Client: This site mixes acidic side chains, a hydrophobic patch and an exposed strand edge. How can a nanobody satisfy them together? The target is an antitoxin Xre/MbcA/ParS-like toxin-binding domain-containing protein.

Target: MEIEMAISDTPPEHIVQSALLQNKAESAVGLKIACRIIQQWGASADQIEQILNLPYDLCQEAIEMAEVSLQPDQLHRIALVLDIHASLRSLFMNPDNVKGFITMQNYNAFFAGQTPLELLASGDMDELIRLKEHLSGLLIS

Starting binder: QVQLQESGGGLVQAGGSLRLSCAVSGIVEGIKRTYWYRQAPGKQRELVAIIYSSGILLYADSAKGRFTISRDNTKNTVYLQMDNLKPEDTAVYYCNAVRRDSRYWGQGTQVTVSS

In silico complex, binder last:
């Protein structure tokens, strides 16, 4: 799980070009999956745009596309959504409870009365990271 | 209100290249995204590539690795660079733009790739 991203410190040019080429195809798959996940969470179009920092129409247009060119910020947000979803699926065996968790007000200190979806839809990368780390802590506790 | 004019089509040998142009005239701005489609005889029109006003690019599987969509804002022109052309790329290529949720189509330009 810390595959190679945690220890990568090597900047060779051919590896960067390879990642960009794979990145476009993987970006299209990741975008399609992330869009579907966030829609299943019950997010509005505006909330999807805030979570991913991209126009909502892109989610629909990407369905039949093989490659997409996205910015690093957008790719990181997609990765965070995928990680958050995986954590929620580990915490809740019934998929319906994932949506229940995401959409309900939560009064513990971390959420302070917000729904997790509201926290994610702030548009702030730090909030996505905070939620990912929070959920990781729940899994090991 | 918005008019699109494709150009750059023609006859080319397999393995060759062409650059299609989609010139926009009339209303200048507000275009959200521009598409390239193609339609071969007897087939349904298929989407090839999209460029968003933000610069996001999308490509269909048929265009992957061979076609590049781009835009020159000073000329109000969107391009489709087509490399390593194959006979199955033979089609009429159309550009299409969306402005304020209305779609505008060009008349198309014929691309013929001989084997």
């Amino acid at each position: 799980m810390e595959i190679e991203m945690a220890i990568s410190d090597t900047p060779p040019e051919h590896i960067v070009q390879s990642a960009l080429l794979q990145n476009k195809a993987e970006s299209a798959v990741g975008l399609k999956i992330a869009c579907r996940i966030i829609q299943q969470w019950g997010a509005s179009a505006d909330q999807i745009e805030q979570i991913l920092n991209l126009p909502y129409d892109l989610c629909q247009e990407a369905i039949e596309m093989a490659e997409v060119s996205l910015q690093p910020d957008q790719l990181h947000r997609i990765a965070l959504v995928l990680d958050i979803h995986a954590s929620l699926r580990s915490l809740f065996m019934n998929p319906d409870n994932v949506k229940g968790f995401i959409t309900m007000q939560n009064y513990n200190a971390f959420f302070a009365g917000q729904t997790p979806l509201e926290l994610l839809a702030s548009g702030d990368m730090d909030e996505l990271i905070r939620l990912k780390e929070h959920l990781s802590g729940l899994l090991i506790s | 209100q918005v008019q699109l004019q494709e150009s750059g089509g023609g006859l080319v040998q397999a393995g060759g290249s062409l650059r299609l142009s989609c010139a926009v005239s009339g209303i200048v701005e507000g275009i959200k995204r521009t598409y390239w489609y193609r339609q071969a005889p007897g087939k349904q029109r298929e989407l090839v590539a999209i460029i968003y006003s933000s610069g996001i690019l999308l490509y269909a599987d048929s265009a992957k690795g061979r076609f590049t969509i781009s835009r020159d804002n000073t000329k109000n022109t969107v391009y489709l660079q087509m490399d390593n052309l194959k006979p199955e790329d033979t089609a009429v290529y159309y550009c299409n733009a969306v402005r304020r949720d209305s779609r505008y189509w060009g008349q198309g330009t014929q691309v013929t790739v001989s084997s």

Consultant: All structures and outcomes here are computed predictions, untested by experiment. Numbering is sequential along each chain, not by an antibody scheme.

Initially, binder R33 and Y35 in CDR1 meet the target's acidic D57 and E61. In CDR2, binder Y52, I56 and L58 gather around the target's own L58, while the backbones of binder L57 and Y59 pair with the target strand.

Client: Does the I56W, Y59W variant bind more tightly than the start?

Consultant: No, far less tightly, by prediction. Binder I56 rests on target L58 and L70, and Y59 on target E67. With both enlarged, no reliable binding arrangement emerges. Crowding is possible, but neither change can be singled out.

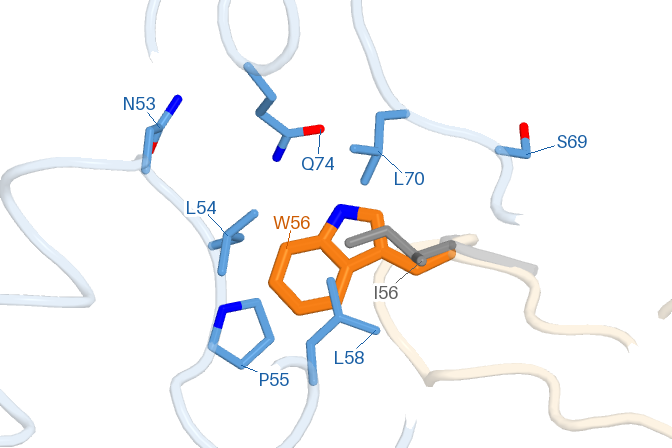
I56W overlaid on the earlier pose near target L58 and L70, with the old side chain gray, the new orange and target residues blue. In every panel, a dashed line is a polar contact in that particular model; a bond that most other predictions lack is treated as absent in the text.

Client: Is I50T expected to keep, gain or lose binding?

Consultant: It is likely to lose a great deal. Binder I50 in CDR2 lies against target E61 and M65, and the variant cannot be placed with confidence. Smaller, polar threonine probably covers that surface poorly.

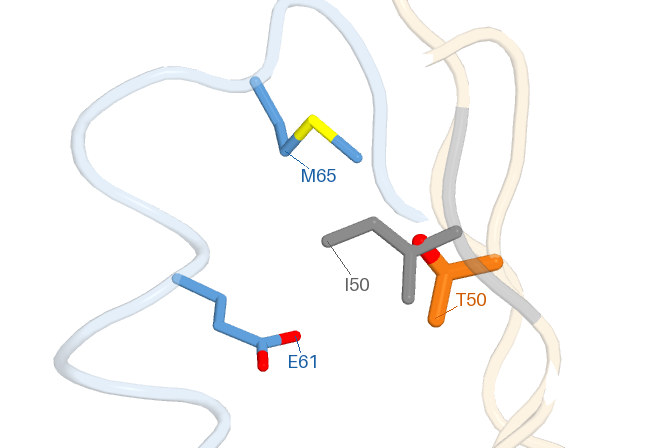
I50T beside target E61 and M65.

Client: Does I56V with Y59W make association less stable?

Consultant: No, predicted association becomes more stable, and this is now the working design. Binder V56 still touches target L58 and L70. W59 keeps the backbone bonds to target A66 and E67 and newly reaches K24, V68 and S69. Its broader ring plausibly helps, though valine may contribute.

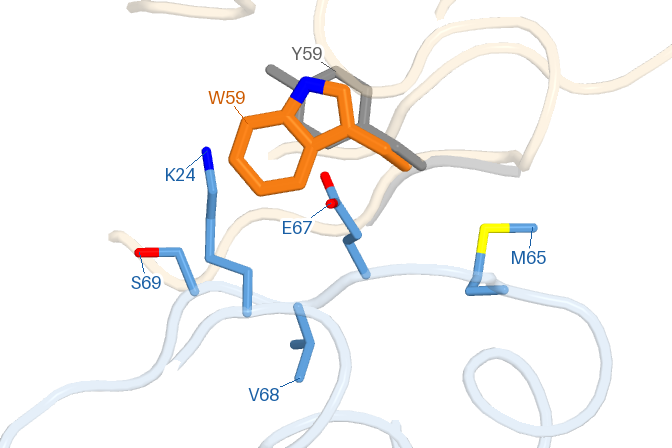
Y59W with target K24, E67, V68 and S69.

Client: How do R33G and S54T affect the bound state?

Consultant: The modelled bound state is strongly destabilised. Glycine removes the salt bridge to target D57, while binder T54 in CDR2, like the serine, only grazes the target. Binder Y52 also loses its bond to the target L58 backbone. New contacts, from binder R103 to target E61 and binder V56 to target L54, apparently cannot compensate.

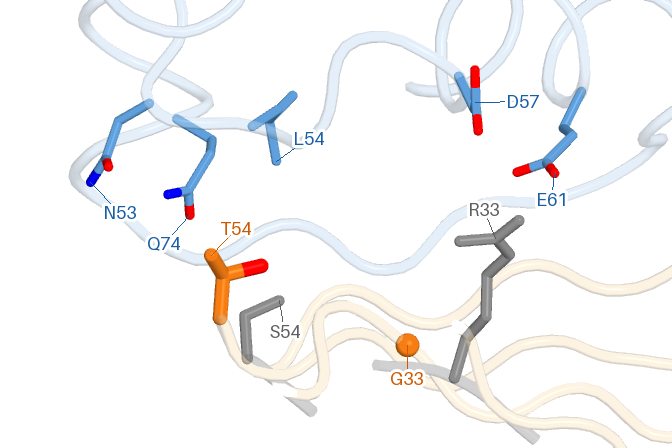
S54T and R33G with target N53, D57, E61 and Q74.

Client: Should R33K with Y52F count as a gain-of-binding variant?

Consultant: No, predicted binding falls sharply. Binder K33 keeps the bridge to target D57 and adds E61, and binder I50 regains target M65. F52 stays against target P55 and L58 but lacks the hydroxyl for the backbone bond. That loss may matter, as may lysine's different geometry.

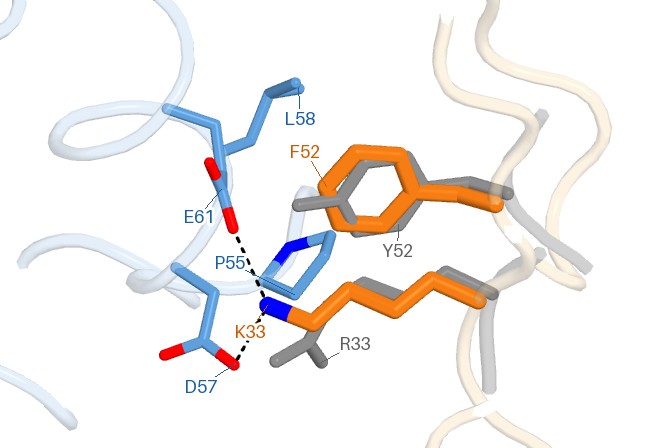
Y52F and R33K with target P55, D57, L58 and E61.

Client: Does Y52N cost us any binding?

Consultant: Yes, a large loss is predicted, with no dependable pose. Asparagine is probably too short and polar to replace the ring covering target P55 and L58.

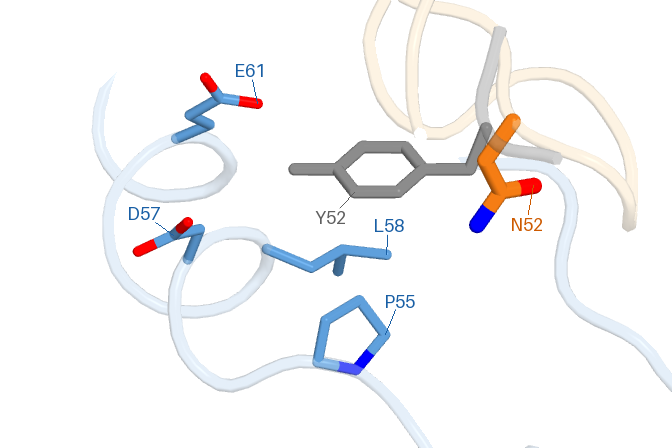
Y52N overlaid on the earlier pose near target P55 and L58.

Client: Does V56W with L57M bind more tightly than the working design?

Consultant: Yes, it is predicted to, and both changes carry forward. Where valine touches target L58 and L70, tryptophan also covers L54, P55, Q71 and Q74, hydrogen bonding to Q74. Binder M57 retains the backbone pairing with target S69, and binder S54 gains a backbone hydrogen bond with target Q71.

Yet this differs from the poor I56W, Y59W variant only by L57M. The tryptophan's value therefore seems to depend on its neighbour, for reasons the contacts do not reveal.

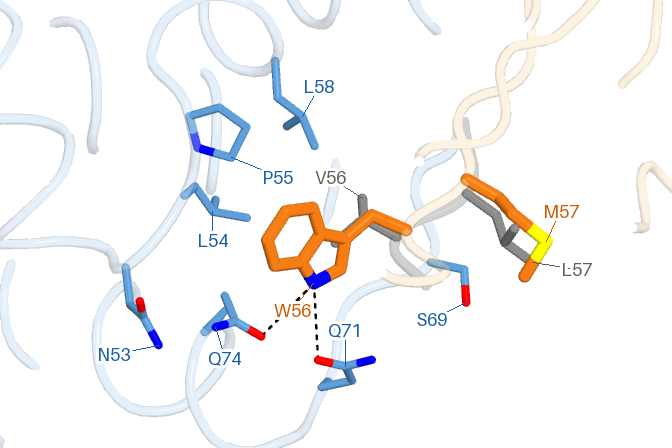
V56W and L57M with target L54, P55, S69, Q71 and Q74.

Client: Should I expect I50L with L58P to keep, gain or lose binding?

Consultant: Expect a heavy loss. Binder I50 touches target E61, and binder L58 nestles among target L58, E61, A62, M65 and V68. The variant finds no convincing fit. Proline could both vacate that hollow and distort the pairing strand, although I50L may share the blame.

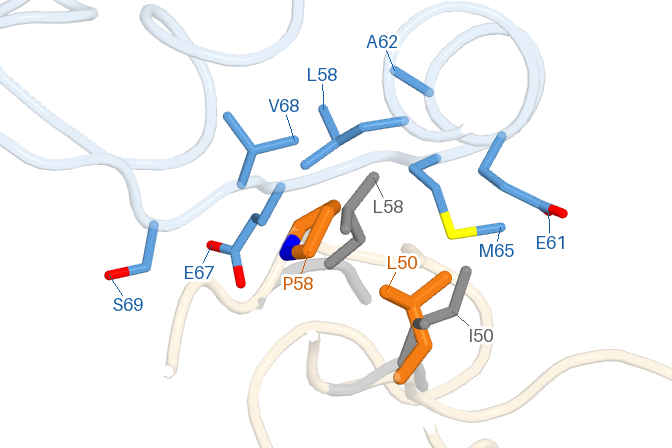
L58P and I50L overlaid on the earlier pose near target E61, M65 and V68.

Client: Do W56L and M57N make association less stable?

Consultant: Yes, much less stable in the prediction, and the placement becomes uncertain. Leucine cannot reproduce tryptophan's breadth or its bond to target Q74, and asparagine may suit the strand beside target S69 less well than methionine.

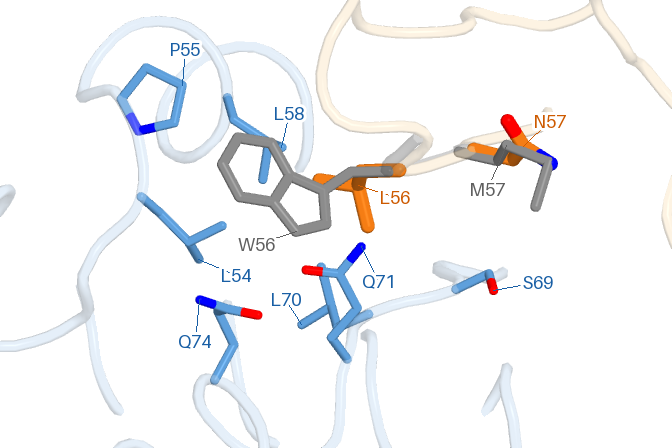
W56L and M57N overlaid on the earlier pose near target S69, L70 and Q74.

Client: How would you characterise the impact of W56V with M57I?

Consultant: The computed bound state is destabilised, though less severely. Binder V56 reaches only target L58 and L70, and binder S54 loses its bond to target Q71. Binder I57 keeps the backbone bond to target S69 but loses the packing there. Reduced coverage is the likely cause.

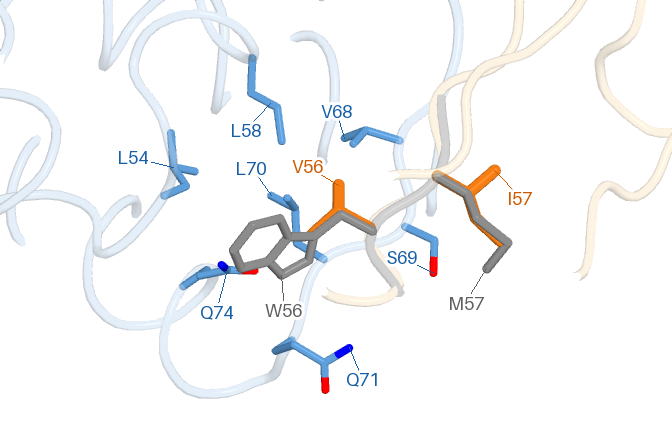
W56V and M57I with target L58, S69, L70 and Q71.

Client: Is L58V with W59F a gain-of-binding variant?

Consultant: No, it is predicted to lose substantially, with no trustworthy pose. Both side chains shrink, so valine may underfill the hollow by target M65 and V68, while phenylalanine may cover less of target K24 and the strand.

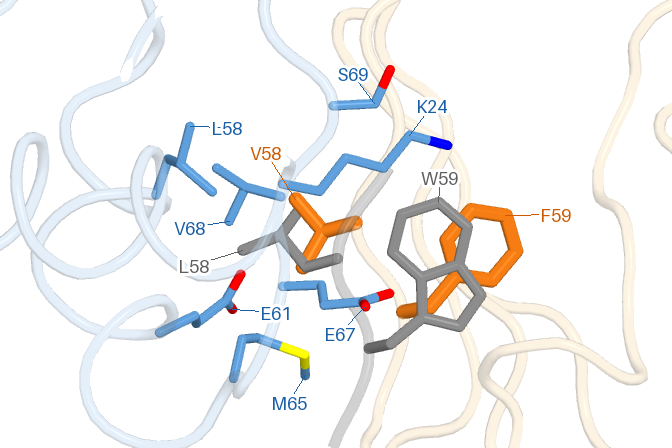
L58V and W59F with target K24, M65, E67 and V68.

Client: Does Y35R cost anything in binding?

Consultant: No, it gains predicted binding and joins the working design. Tyrosine's hydrogen bond and packing with target E61 give way to a salt bridge. Binder R33 now also bridges to that glutamate, and binder Y52 hydrogen bonds to it. Added positive charge appears to suit this acidic helix face.

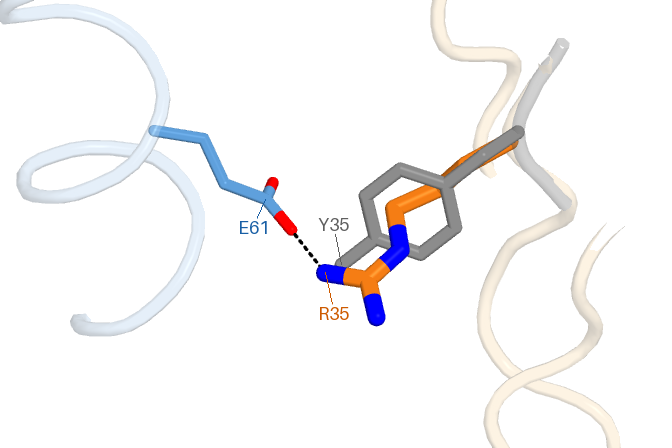
Y35R beside target E61.

Client: Does R35Y with Y52N weaken the association?

Consultant: Yes, predicted stability drops steeply, leaving no clear pose. The changes remove a salt bridge to target E61 and the ring over target P55 and L58. Since binder Y35 is tolerated in the previous working design, N52 is probably the greater problem.

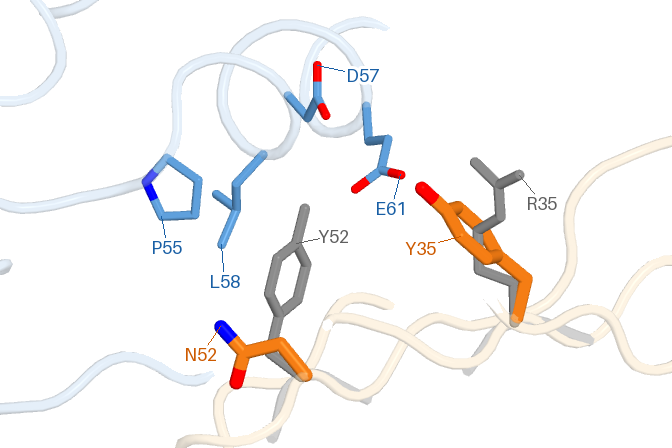
Y52N and R35Y overlaid on the earlier pose near target P55, L58 and E61.

Client: What do R35K and L58F do to the bound state?

Consultant: They greatly destabilise it in the prediction, and its geometry is unresolved. Lysine keeps the charge but may meet target E61 less well, while phenylalanine may be too bulky beside target M65 and V68. The effects cannot be separated.

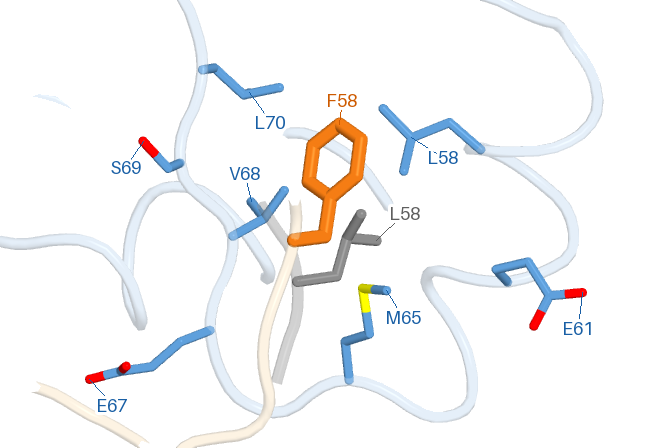
L58F with target L58, E61, M65 and V68.

Client: Should L58N alone be considered a gain?

Consultant: No, a major loss of binding is expected, with no credible placement. This isolates binder L58: a polar amide probably fares badly in the largely hydrophobic hollow that leucine fills.

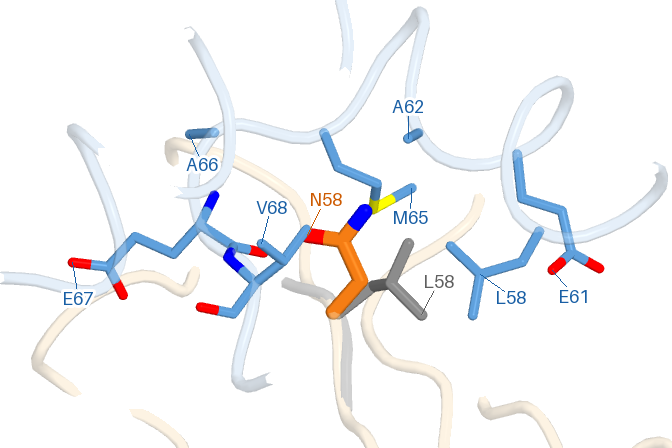
L58N overlaid on the earlier pose near target L58, A62, M65 and V68.

Client: Is there a binding cost to W56Y with L58I?

Consultant: Yes, a severe predicted one, and the binder has no settled position. Tyrosine may not match tryptophan's hydrogen bonds to target Q71 and Q74, and isoleucine's branching may fit the hollow poorly. Either could be responsible.

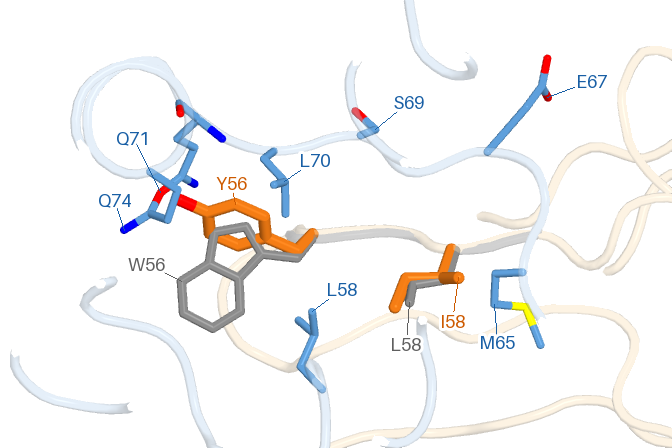
W56Y and L58I overlaid on the earlier pose near target L58, M65, Q71 and Q74.

Client: Which design is best overall?

Consultant: The one carrying Y35R, I56W, L57M and Y59W. It is predicted to bind far better than the start, with a confidently modelled interface.

Final binder: QVQLQESGGGLVQAGGSLRLSCAVSGIVEGIKRTRWYRQAPGKQRELVAIIYSSGWMLWADSAKGRFTISRDNTKNTVYLQMDNLKPEDTAVYYCNAVRRDSRYWGQGTQVTVSS

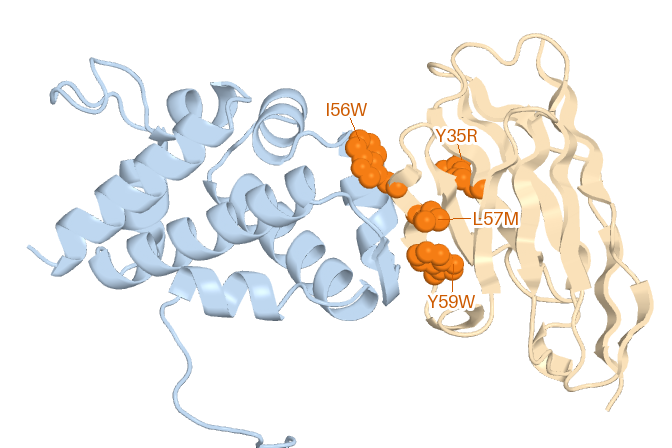
The final complex, with the target pale blue, the binder pale orange and side chains differing from the start as orange spheres.

Client: What does this target want from a binder?

Consultant: The predictions favor arginines at binder positions 33 and 35, facing target D57 and E61, and tyrosine at 52, combining ring packing with hydrogen bonds. They favor isoleucine at binder 50 and leucine at 58 for the hydrophobic hollow. Along the target strand, they favor intact backbone pairing and broad tryptophans at binder 56 and 59, with W56 accompanied by M57.

They argue against small polar residues at binder 50, 52 and 58. Other replacements for binder L58, smaller residues in place of W56 beside M57, and lysine for either arginine also look risky, though that evidence comes from paired changes.